# Reshaping a minibinder against inorganic pyrophosphatase

The binder covers a patch of Ruminococcus inorganic pyrophosphatase that includes a histidine-rich turn, an acidic loop, charged strands and a nonpolar spot at the end of a helix.

Target sequence: MTVRVTVDRPIGHIHHGHAYKVNYGYVQGVIGGDGHEQDAYILDSSIDFPVDSYVGEVIAVAVRDDDVENKWIVSNEKWTADEIYDKIGFIEKYFKTQIYLIENYPAHLL

Starting minibinder, 94 residues: QPKRIDSSDNIRRLLKFLLKKTGFTREQLHEALQKAAQKNPNFGEGLSFVPFPKNISEAAIEYRLAPDEEPDPPLTPKQKAEAERFLAALMAAQ

Predicted complex (target, then binder):
């Protein structure tokens, strides 16, 4: 599933005292678990700088057992669940998060 | 780009209201929230400004309470009324 992520928390943005280590934003036109647009992390080994938007595929879902929201992982590359966690753990370490690669995630739950 | 107000910011605003009103420590608030959620399957419903995660962990409470550079805006009268009802349900479950 190809999506456009609008970045509102680029690399270096500080939120809850943490600087974002990856670009983060929302998928326009998709409603997430909190009733607002679906949040997404952008993972791309060629992008270590702030961007305004990104077009890629949903490759995984970060499911927080202690929250109402899931987070999508968007990339044009293949990443393992462990590699994804290494990149988003700067925030996700504060939650009970499991990473599901999209091939292991029920399509009807997206 | 303009900063998006998200549910995490609103969860912090509610948690701060609850701590102020109860005088609880963060650990006591976590225990009280767990107890209310266990007793009432509808606990946390009716909050329009924040979909509250009733299964919130202590680590997530600490993360959510971490301040940003700008202070939180005060709750609006409508939001405060919702927070007062949430507080009443929380305390009734104790």
């Amino acid at each position: 599933m190809t999506v456009r992520v609008t970045v509102d928390r680029p690399i270096g943005h500080i939120h809850h005292g943490h600087a974002y280590k990856v670009n983060y934003g929302y998928v326009q036109g998709v409603i997430g678990g909190d009733g607002h647009e679906q949040d997404a992390y952008i993972l791309d080994s060629s992008i270590d700088f702030p961007v305004d938007s990104y077009v890629g595929e949903v490759i995984a879902v970060a499911v927080r057992d202690d929250d109402v929201e899931n987070k999508w992982i968007v990339s044009n590359e293949k990443w393992t669940a462990d590699e994804i966690y290494d990149k988003i753990g700067f925030i996700e370490k504060y939650f009970k998060t499991q990473i599901y690669l999209i091939e292991n995630y029920p399509a009807h739950l997206l | 780009q303009p900063k998006r107000i998200d549910s995490s910011d609103n969860i912090r605003r509610l948690l701060k209201f609850l701590l102020k009103k109860t005088g609880f420590t963060r650990e006591q608030l976590h225990e009280a929230l767990q107890k209310a959620a266990q007793k009432n399957p509808n606990f946390g419903e009716g909050l329009s400004f924040v979909p509250f995660p009733k299964n919130i962990s202590e680590a997530a409470i600490e993360y959510r309470l971490a301040p940003d550079e700008e202070p939180d805006p005060p709750l609006t009268p409508k939001q405060k009324a919702e927070a007062e009802r949430f507080l009443a349900a929380l305390m009734a479950a104790q």

All structures and outcomes here come from computation, and none from experiment. Each step modifies the best design so far and is judged against it; only replacements from a step that ranks better are carried forward.

## Serine 57 to lysine

What does changing serine 57 to lysine do? It brings a large predicted loss. The binder's Ser57 rests against target Asp66 and hydrogen-bonds to it. With lysine, the binder cannot be placed reliably, perhaps because the longer side chain does not fit despite its complementary charge.

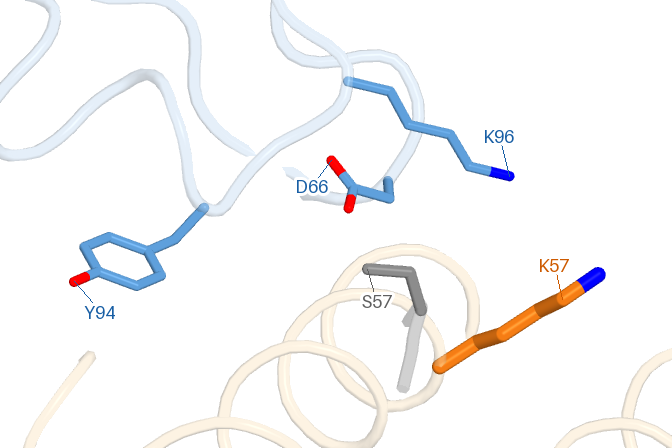
Serine 57 to lysine, overlaid on the earlier pose, with the old side chain gray, the new one orange, and target Asp66, Tyr94 and Lys96 blue. Dashes in these pictures mark polar contacts in a single prediction; the text follows the consensus of the predictions, so the two can differ.

## Glutamine 38 to glutamate, arginine 64 to phenylalanine

How do glutamine 38 to glutamate and arginine 64 to phenylalanine fare together? The design ranks better, and both are kept. In helix 3, the binder's Arg64 pairs with target Asp67 but lies near the target's own Arg64. Phenylalanine gives up that salt bridge and stays against target Phe95, plausibly relieving repulsion. Position 38 has no consistent target contact, though neither replacement is tested alone.

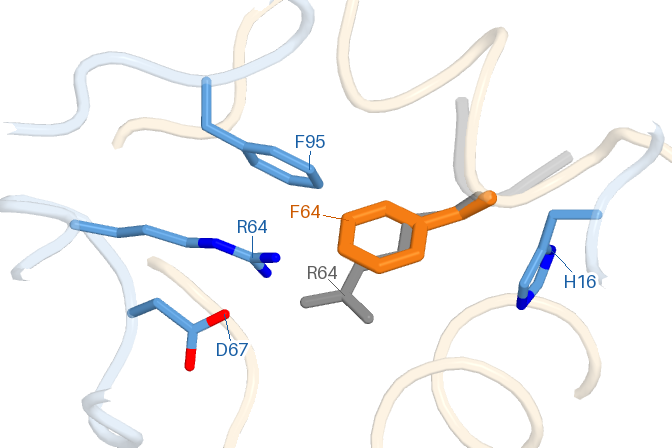
Arginine 64 to phenylalanine, with target His16, Arg64, Asp67 and Phe95.

## Lysine 3 to asparagine

Does changing lysine 3 to asparagine matter? Computed binding goes down. The lysine has no lasting partner, and asparagine only grazes target His13. Elsewhere, binder Ala66 loses its backbone hydrogen bond to target His16, so the effect may be indirect.

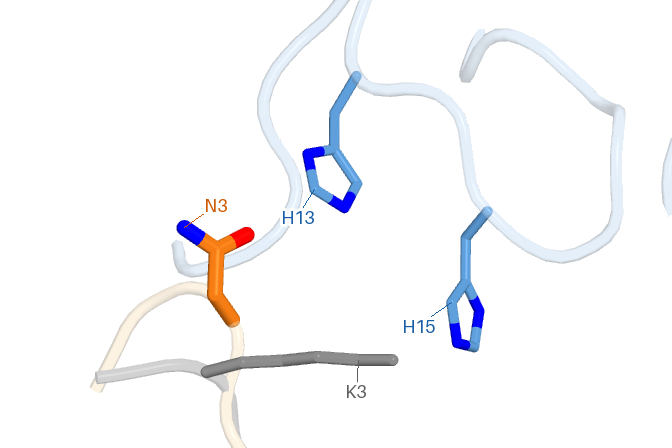
Lysine 3 to asparagine, with target His13 and His15.

## Tyrosine 63 to histidine

What about exchanging rings, tyrosine 63 to histidine? The variant ranks far worse. From helix 3, tyrosine lies against target His16, His18, Ile91, Tyr94 and Phe95. Histidine no longer reaches His18 or Ile91, suggesting that a smaller, more polar ring underfills this spot.

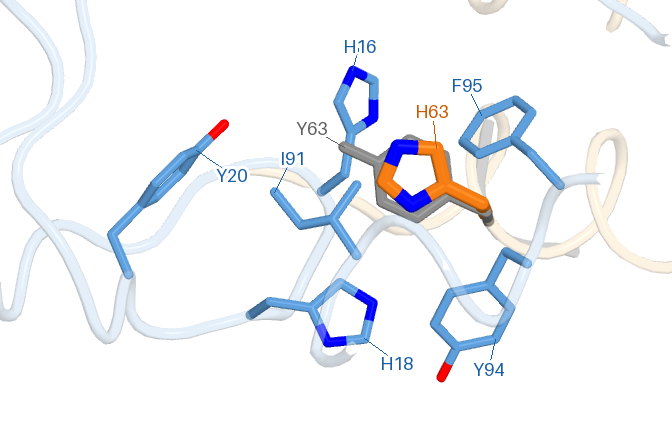
Tyrosine 63 to histidine, with target His16, His18, Ile91, Tyr94 and Phe95.

## Aspartate 68 to methionine

Where does aspartate 68 to methionine lead? To a much poorer predicted binder. This loop aspartate touches target His15 and hydrogen-bonds to the backbone of His16. Methionine leans on His16 without that bond, and binder Asp9 and Arg12 lose their hydrogen bonds to these histidines. A polar network seems to unravel.

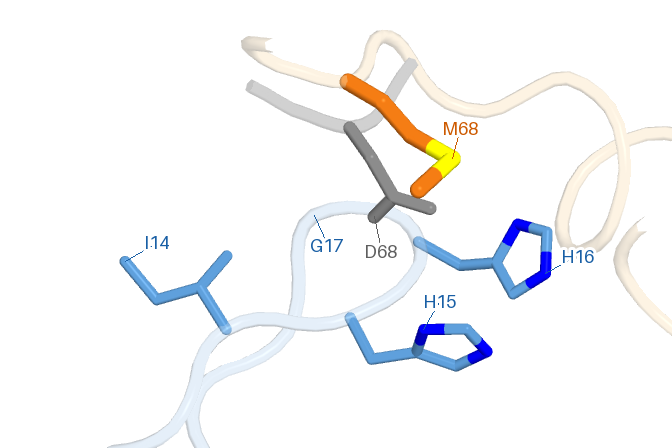
Aspartate 68 to methionine, with target Ile14, His15, His16 and Gly17.

## Lysine 54 to histidine

How does lysine 54 to histidine compare? It ranks worse. The loop lysine brushes target Asp66, while histidine holds no contact. Losing positive charge beside the acidic loop may matter, but the contacts explain little.

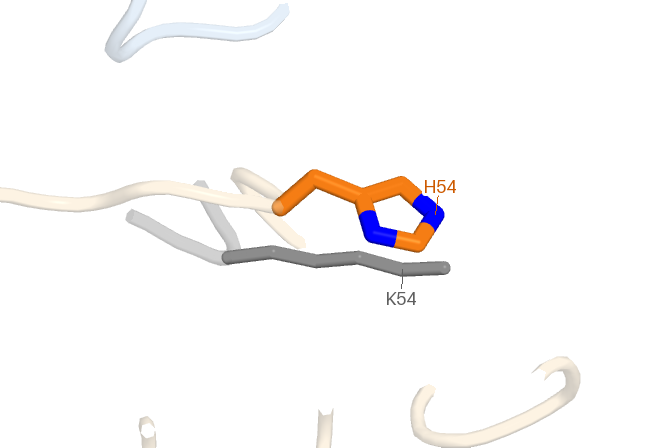
Lysine 54 to histidine, with no target residue near enough to draw.

## Arginine 4 to serine

What follows from changing arginine 4 to serine? Computed binding falls sharply. The arginine forms salt bridges with target Asp8 and Asp39 and lies against Tyr26. Serine leaves no dependable binding arrangement, so those contacts apparently outweigh any repulsion from nearby target Arg9.

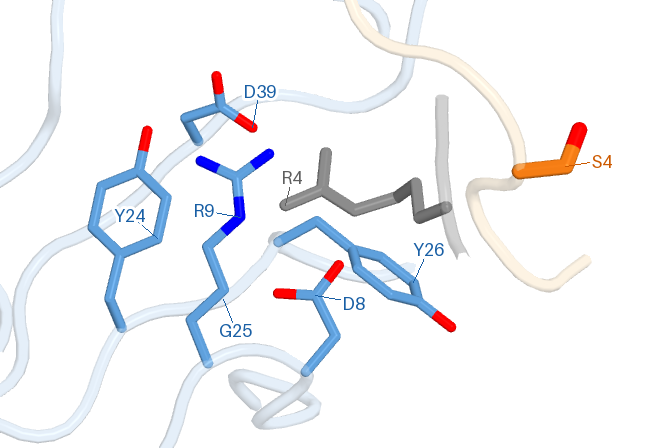
Arginine 4 to serine, with target Asp8, Arg9, Tyr26 and Asp39.

## Arginine 12 to asparagine

And arginine 12 to asparagine, in helix 1? The predicted loss is large. Both residues touch target His16, but only arginine hydrogen-bonds to it, presumably because it reaches farther. Binder Ser8 also loses its packing against that histidine, and binder Tyr63 its backbone bond to it.

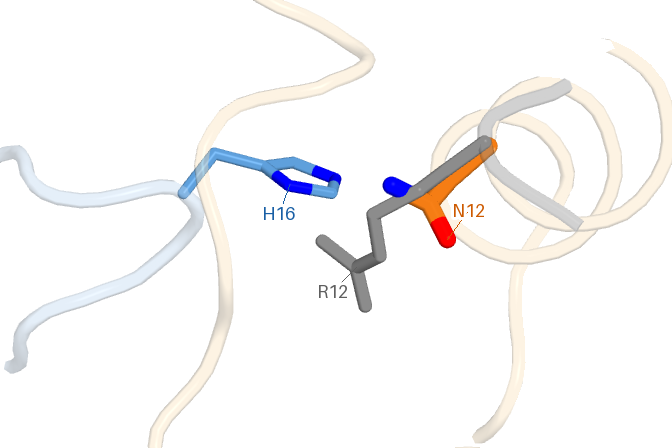
Arginine 12 to asparagine, with target His16.

## Arginine 4 to alanine, alanine 60 to leucine

What if arginine 4 to alanine accompanies alanine 60 to leucine? The pair ranks far worse, and no trustworthy complex emerges. Alanine cannot form arginine's salt bridges, and leucine may crowd target Phe95, where binder Ala60 sits. Their shares of the loss cannot be separated.

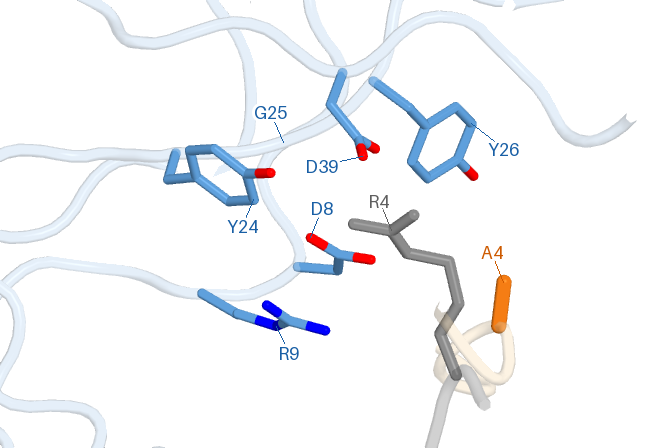
Arginine 4 to alanine, with target Asp8, Arg9, Tyr26 and Asp39.

## Arginine 4 to tyrosine, proline 67 to glutamine

How about arginine 4 to tyrosine with proline 67 to glutamine? This is a poorer predicted binder. Tyrosine settles against target His36 in place of the aspartates. Proline skims target His16 and Gly17, and glutamine only Gly17. The missing salt bridges are a plausible cause, though either replacement could contribute.

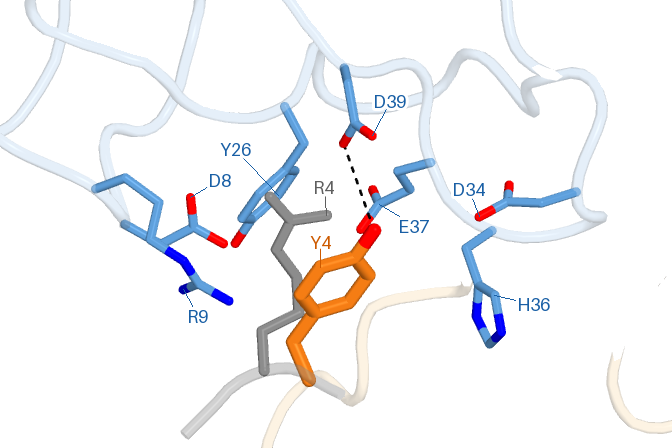
Arginine 4 to tyrosine, with target Asp8, Tyr26, His36 and Asp39.

## Isoleucine 11 to lysine

What comes of changing isoleucine 11 to lysine? Computed binding goes up, making this the best design so far. Isoleucine has no regular target contact, whereas lysine reaches from helix 1 to form salt bridges with target Asp67 and Glu69. Its charge appears to suit the acidic loop, where binder Ser7 also regains a hydrogen bond to Glu69.

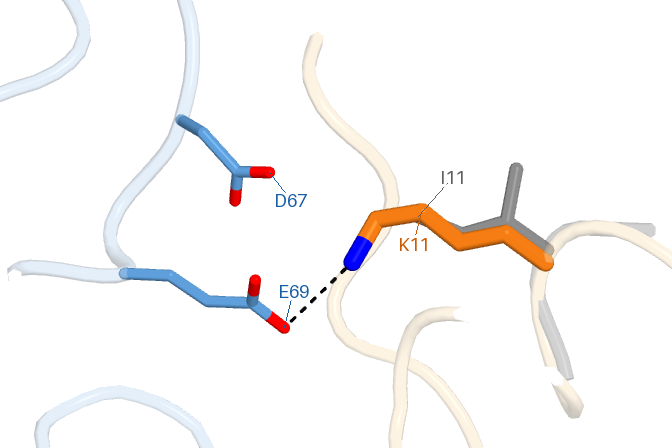
Isoleucine 11 to lysine, with target Asp67 and Glu69.

## Aspartate 9 to glutamine

In the same helix, what does aspartate 9 to glutamine do? It ranks far worse. The aspartate forms a salt bridge with target Arg9 and a hydrogen bond with target His15. Neutral glutamine keeps neither, which suggests that negative charge matters here.

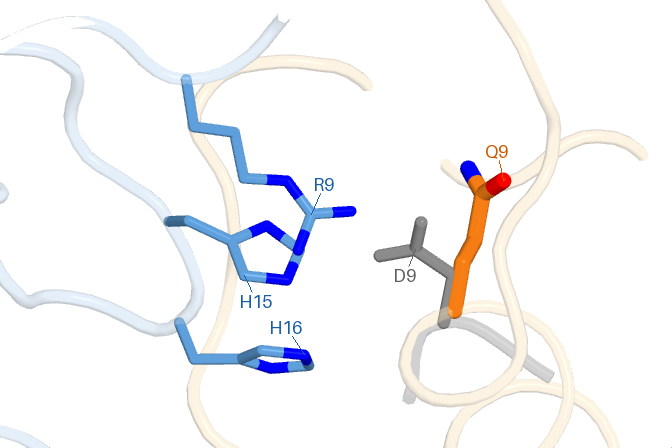
Aspartate 9 to glutamine, with target Arg9, His15 and His16.

## Alanine 60 to tyrosine, proline 67 to threonine

Which way do alanine 60 to tyrosine and proline 67 to threonine move the design? Toward a large predicted loss. The alanine shares a backbone hydrogen bond with target Tyr94 and nestles against Phe95, while the proline borders the histidine-rich turn. The variant's placement is too uncertain to interpret; added bulk or a looser loop could be responsible.

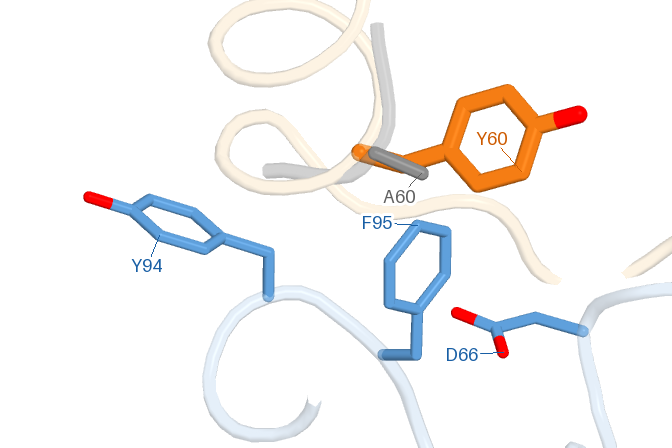
Alanine 60 to tyrosine, with target Asp66, Tyr94 and Phe95.

## Tyrosine 63 to lysine, phenylalanine 64 to tryptophan

What happens with tyrosine 63 to lysine plus phenylalanine 64 to tryptophan? Computed binding drops steeply. Tryptophan keeps phenylalanine's contacts. Lysine adds hydrogen bonds to target His16 and His18 but lets go of Ile91 and Phe95. Polar bonds may be a poor substitute for that nonpolar packing, although tryptophan could share the blame.

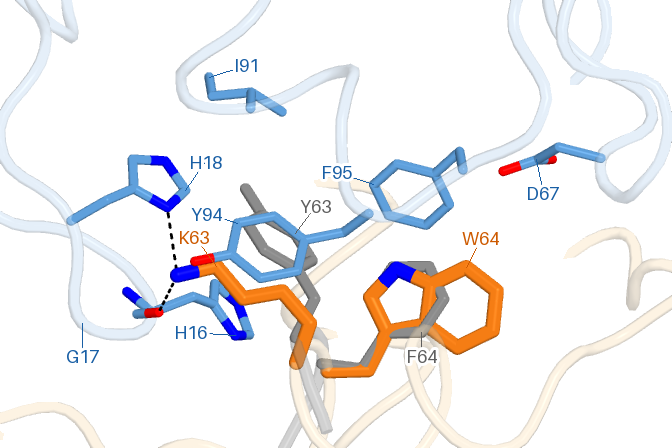
Tyrosine 63 to lysine and phenylalanine 64 to tryptophan, with target His16, His18, Ile91, Tyr94 and Phe95.

## Proline 53 to methionine

Does proline 53 to methionine help or hurt? The result is a predicted loss. Proline sits against target Asp67, while methionine finds no stable partner. The rigid ring may also hold this binder loop in shape.

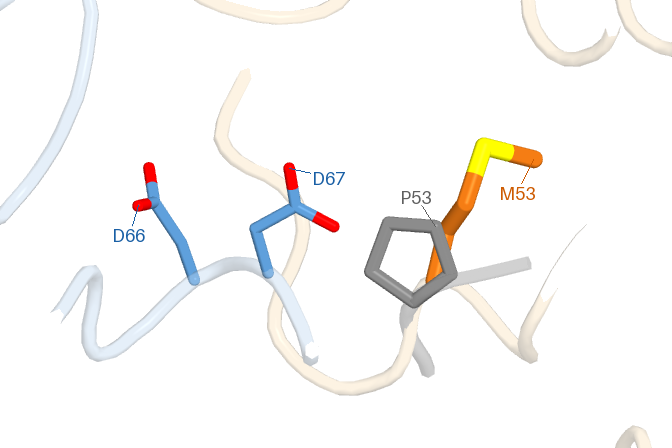
Proline 53 to methionine, with target Asp66 and Asp67.

## Alanine 60 to tyrosine

What does alanine 60 to tyrosine do alone? It ranks far worse. Tyrosine retains alanine's contacts and adds one with target Asp66, but binder Arg4 and Asp9 lose hydrogen bonds, and binder Pro51 leaves target Asp34. The bulky ring probably nudges the whole binder out of position.

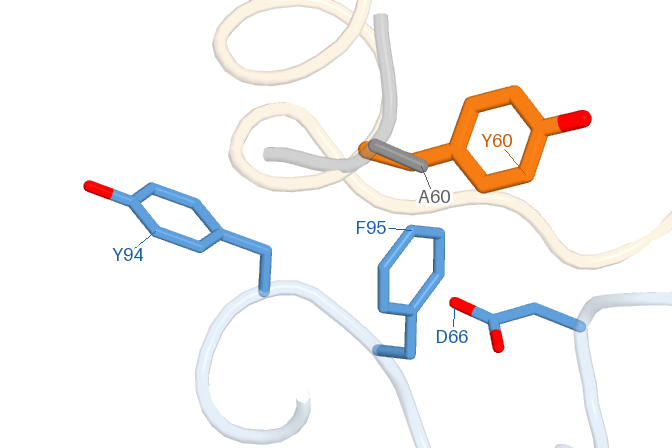
Alanine 60 to tyrosine, with target Asp66, Tyr94 and Phe95.

## Alanine 66 to glycine

What is the effect of alanine 66 to glycine? A predicted gain, and the replacement stays. Alanine presses against target His16, whereas glycine only brushes His16 and Gly17. Binder Tyr63 loses its backbone bond to His16, but binder Asn55 and Ser57 gain hydrogen bonds to target Asp65 and Asp66, respectively. A more flexible backbone may let the binder settle toward the acidic loop.

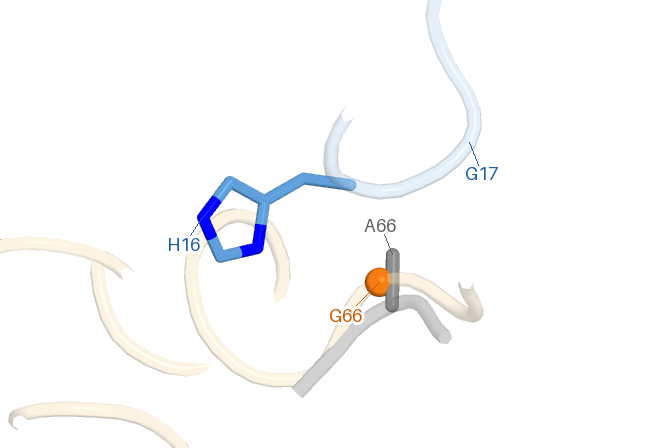
Alanine 66 to glycine, with target His16 and Gly17.

## Arginine 4 to asparagine, tyrosine 63 to asparagine

How do arginine 4 to asparagine and tyrosine 63 to asparagine combine? They give a much poorer predicted binder, with no reliable fit to the target. Short, neutral asparagine probably replaces neither arginine's salt bridge to target Asp8 nor tyrosine's broad packing.

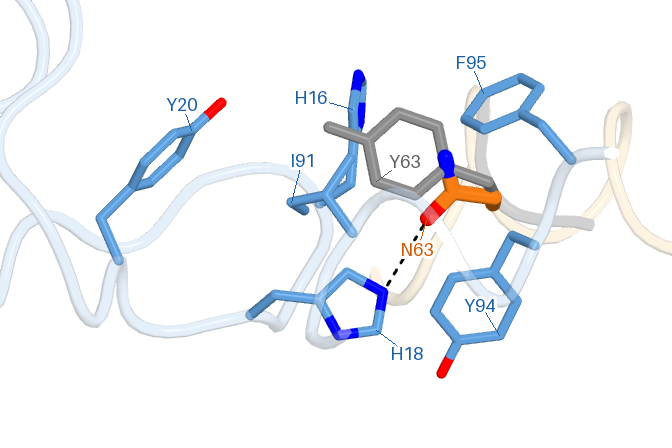
Tyrosine 63 to asparagine, with target His16, His18, Ile91, Tyr94 and Phe95.

## The resulting design

The best design overall ranks far better than the start, and its interface is predicted with confidence. It carries isoleucine 11 to lysine, glutamine 38 to glutamate, arginine 64 to phenylalanine and alanine 66 to glycine.

Final sequence: QPKRIDSSDNKRRLLKFLLKKTGFTREQLHEALQKAAEKNPNFGEGLSFVPFPKNISEAAIEYFLGPDEEPDPPLTPKQKAEAERFLAALMAAQ

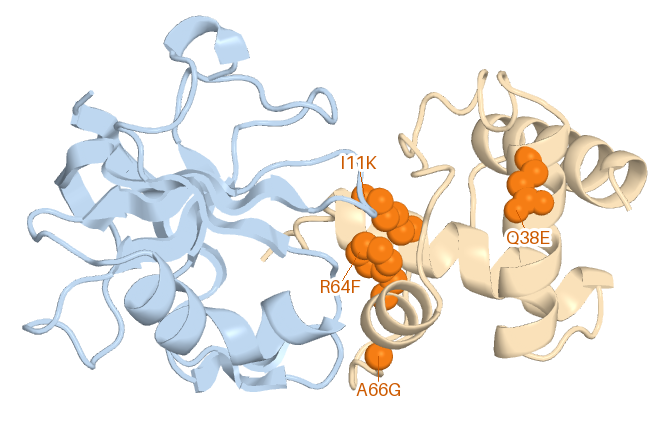
The final complex, with the target pale blue, the binder pale orange and the changed side chains as orange spheres.

What, then, does this target want? The predictions favor charges matched locally: binder Arg4 at target Asp8, binder Asp9 at target Arg9, and binder Lys11 at target Asp67 and Glu69. They favor hydrogen bonds from the binder's Arg12 and Asp68 to the histidine-rich turn, and its aromatic Tyr63 on the nonpolar spot, probably helped by Phe64. Small residues suit binder positions 57, 60 and 66, and proline suits 53.

They disfavor bulk at 57 or 60, a smaller ring at 63, and giving up charged side chains at the interface, where even the marginal lysines at binder positions 3 and 54 appear worth keeping.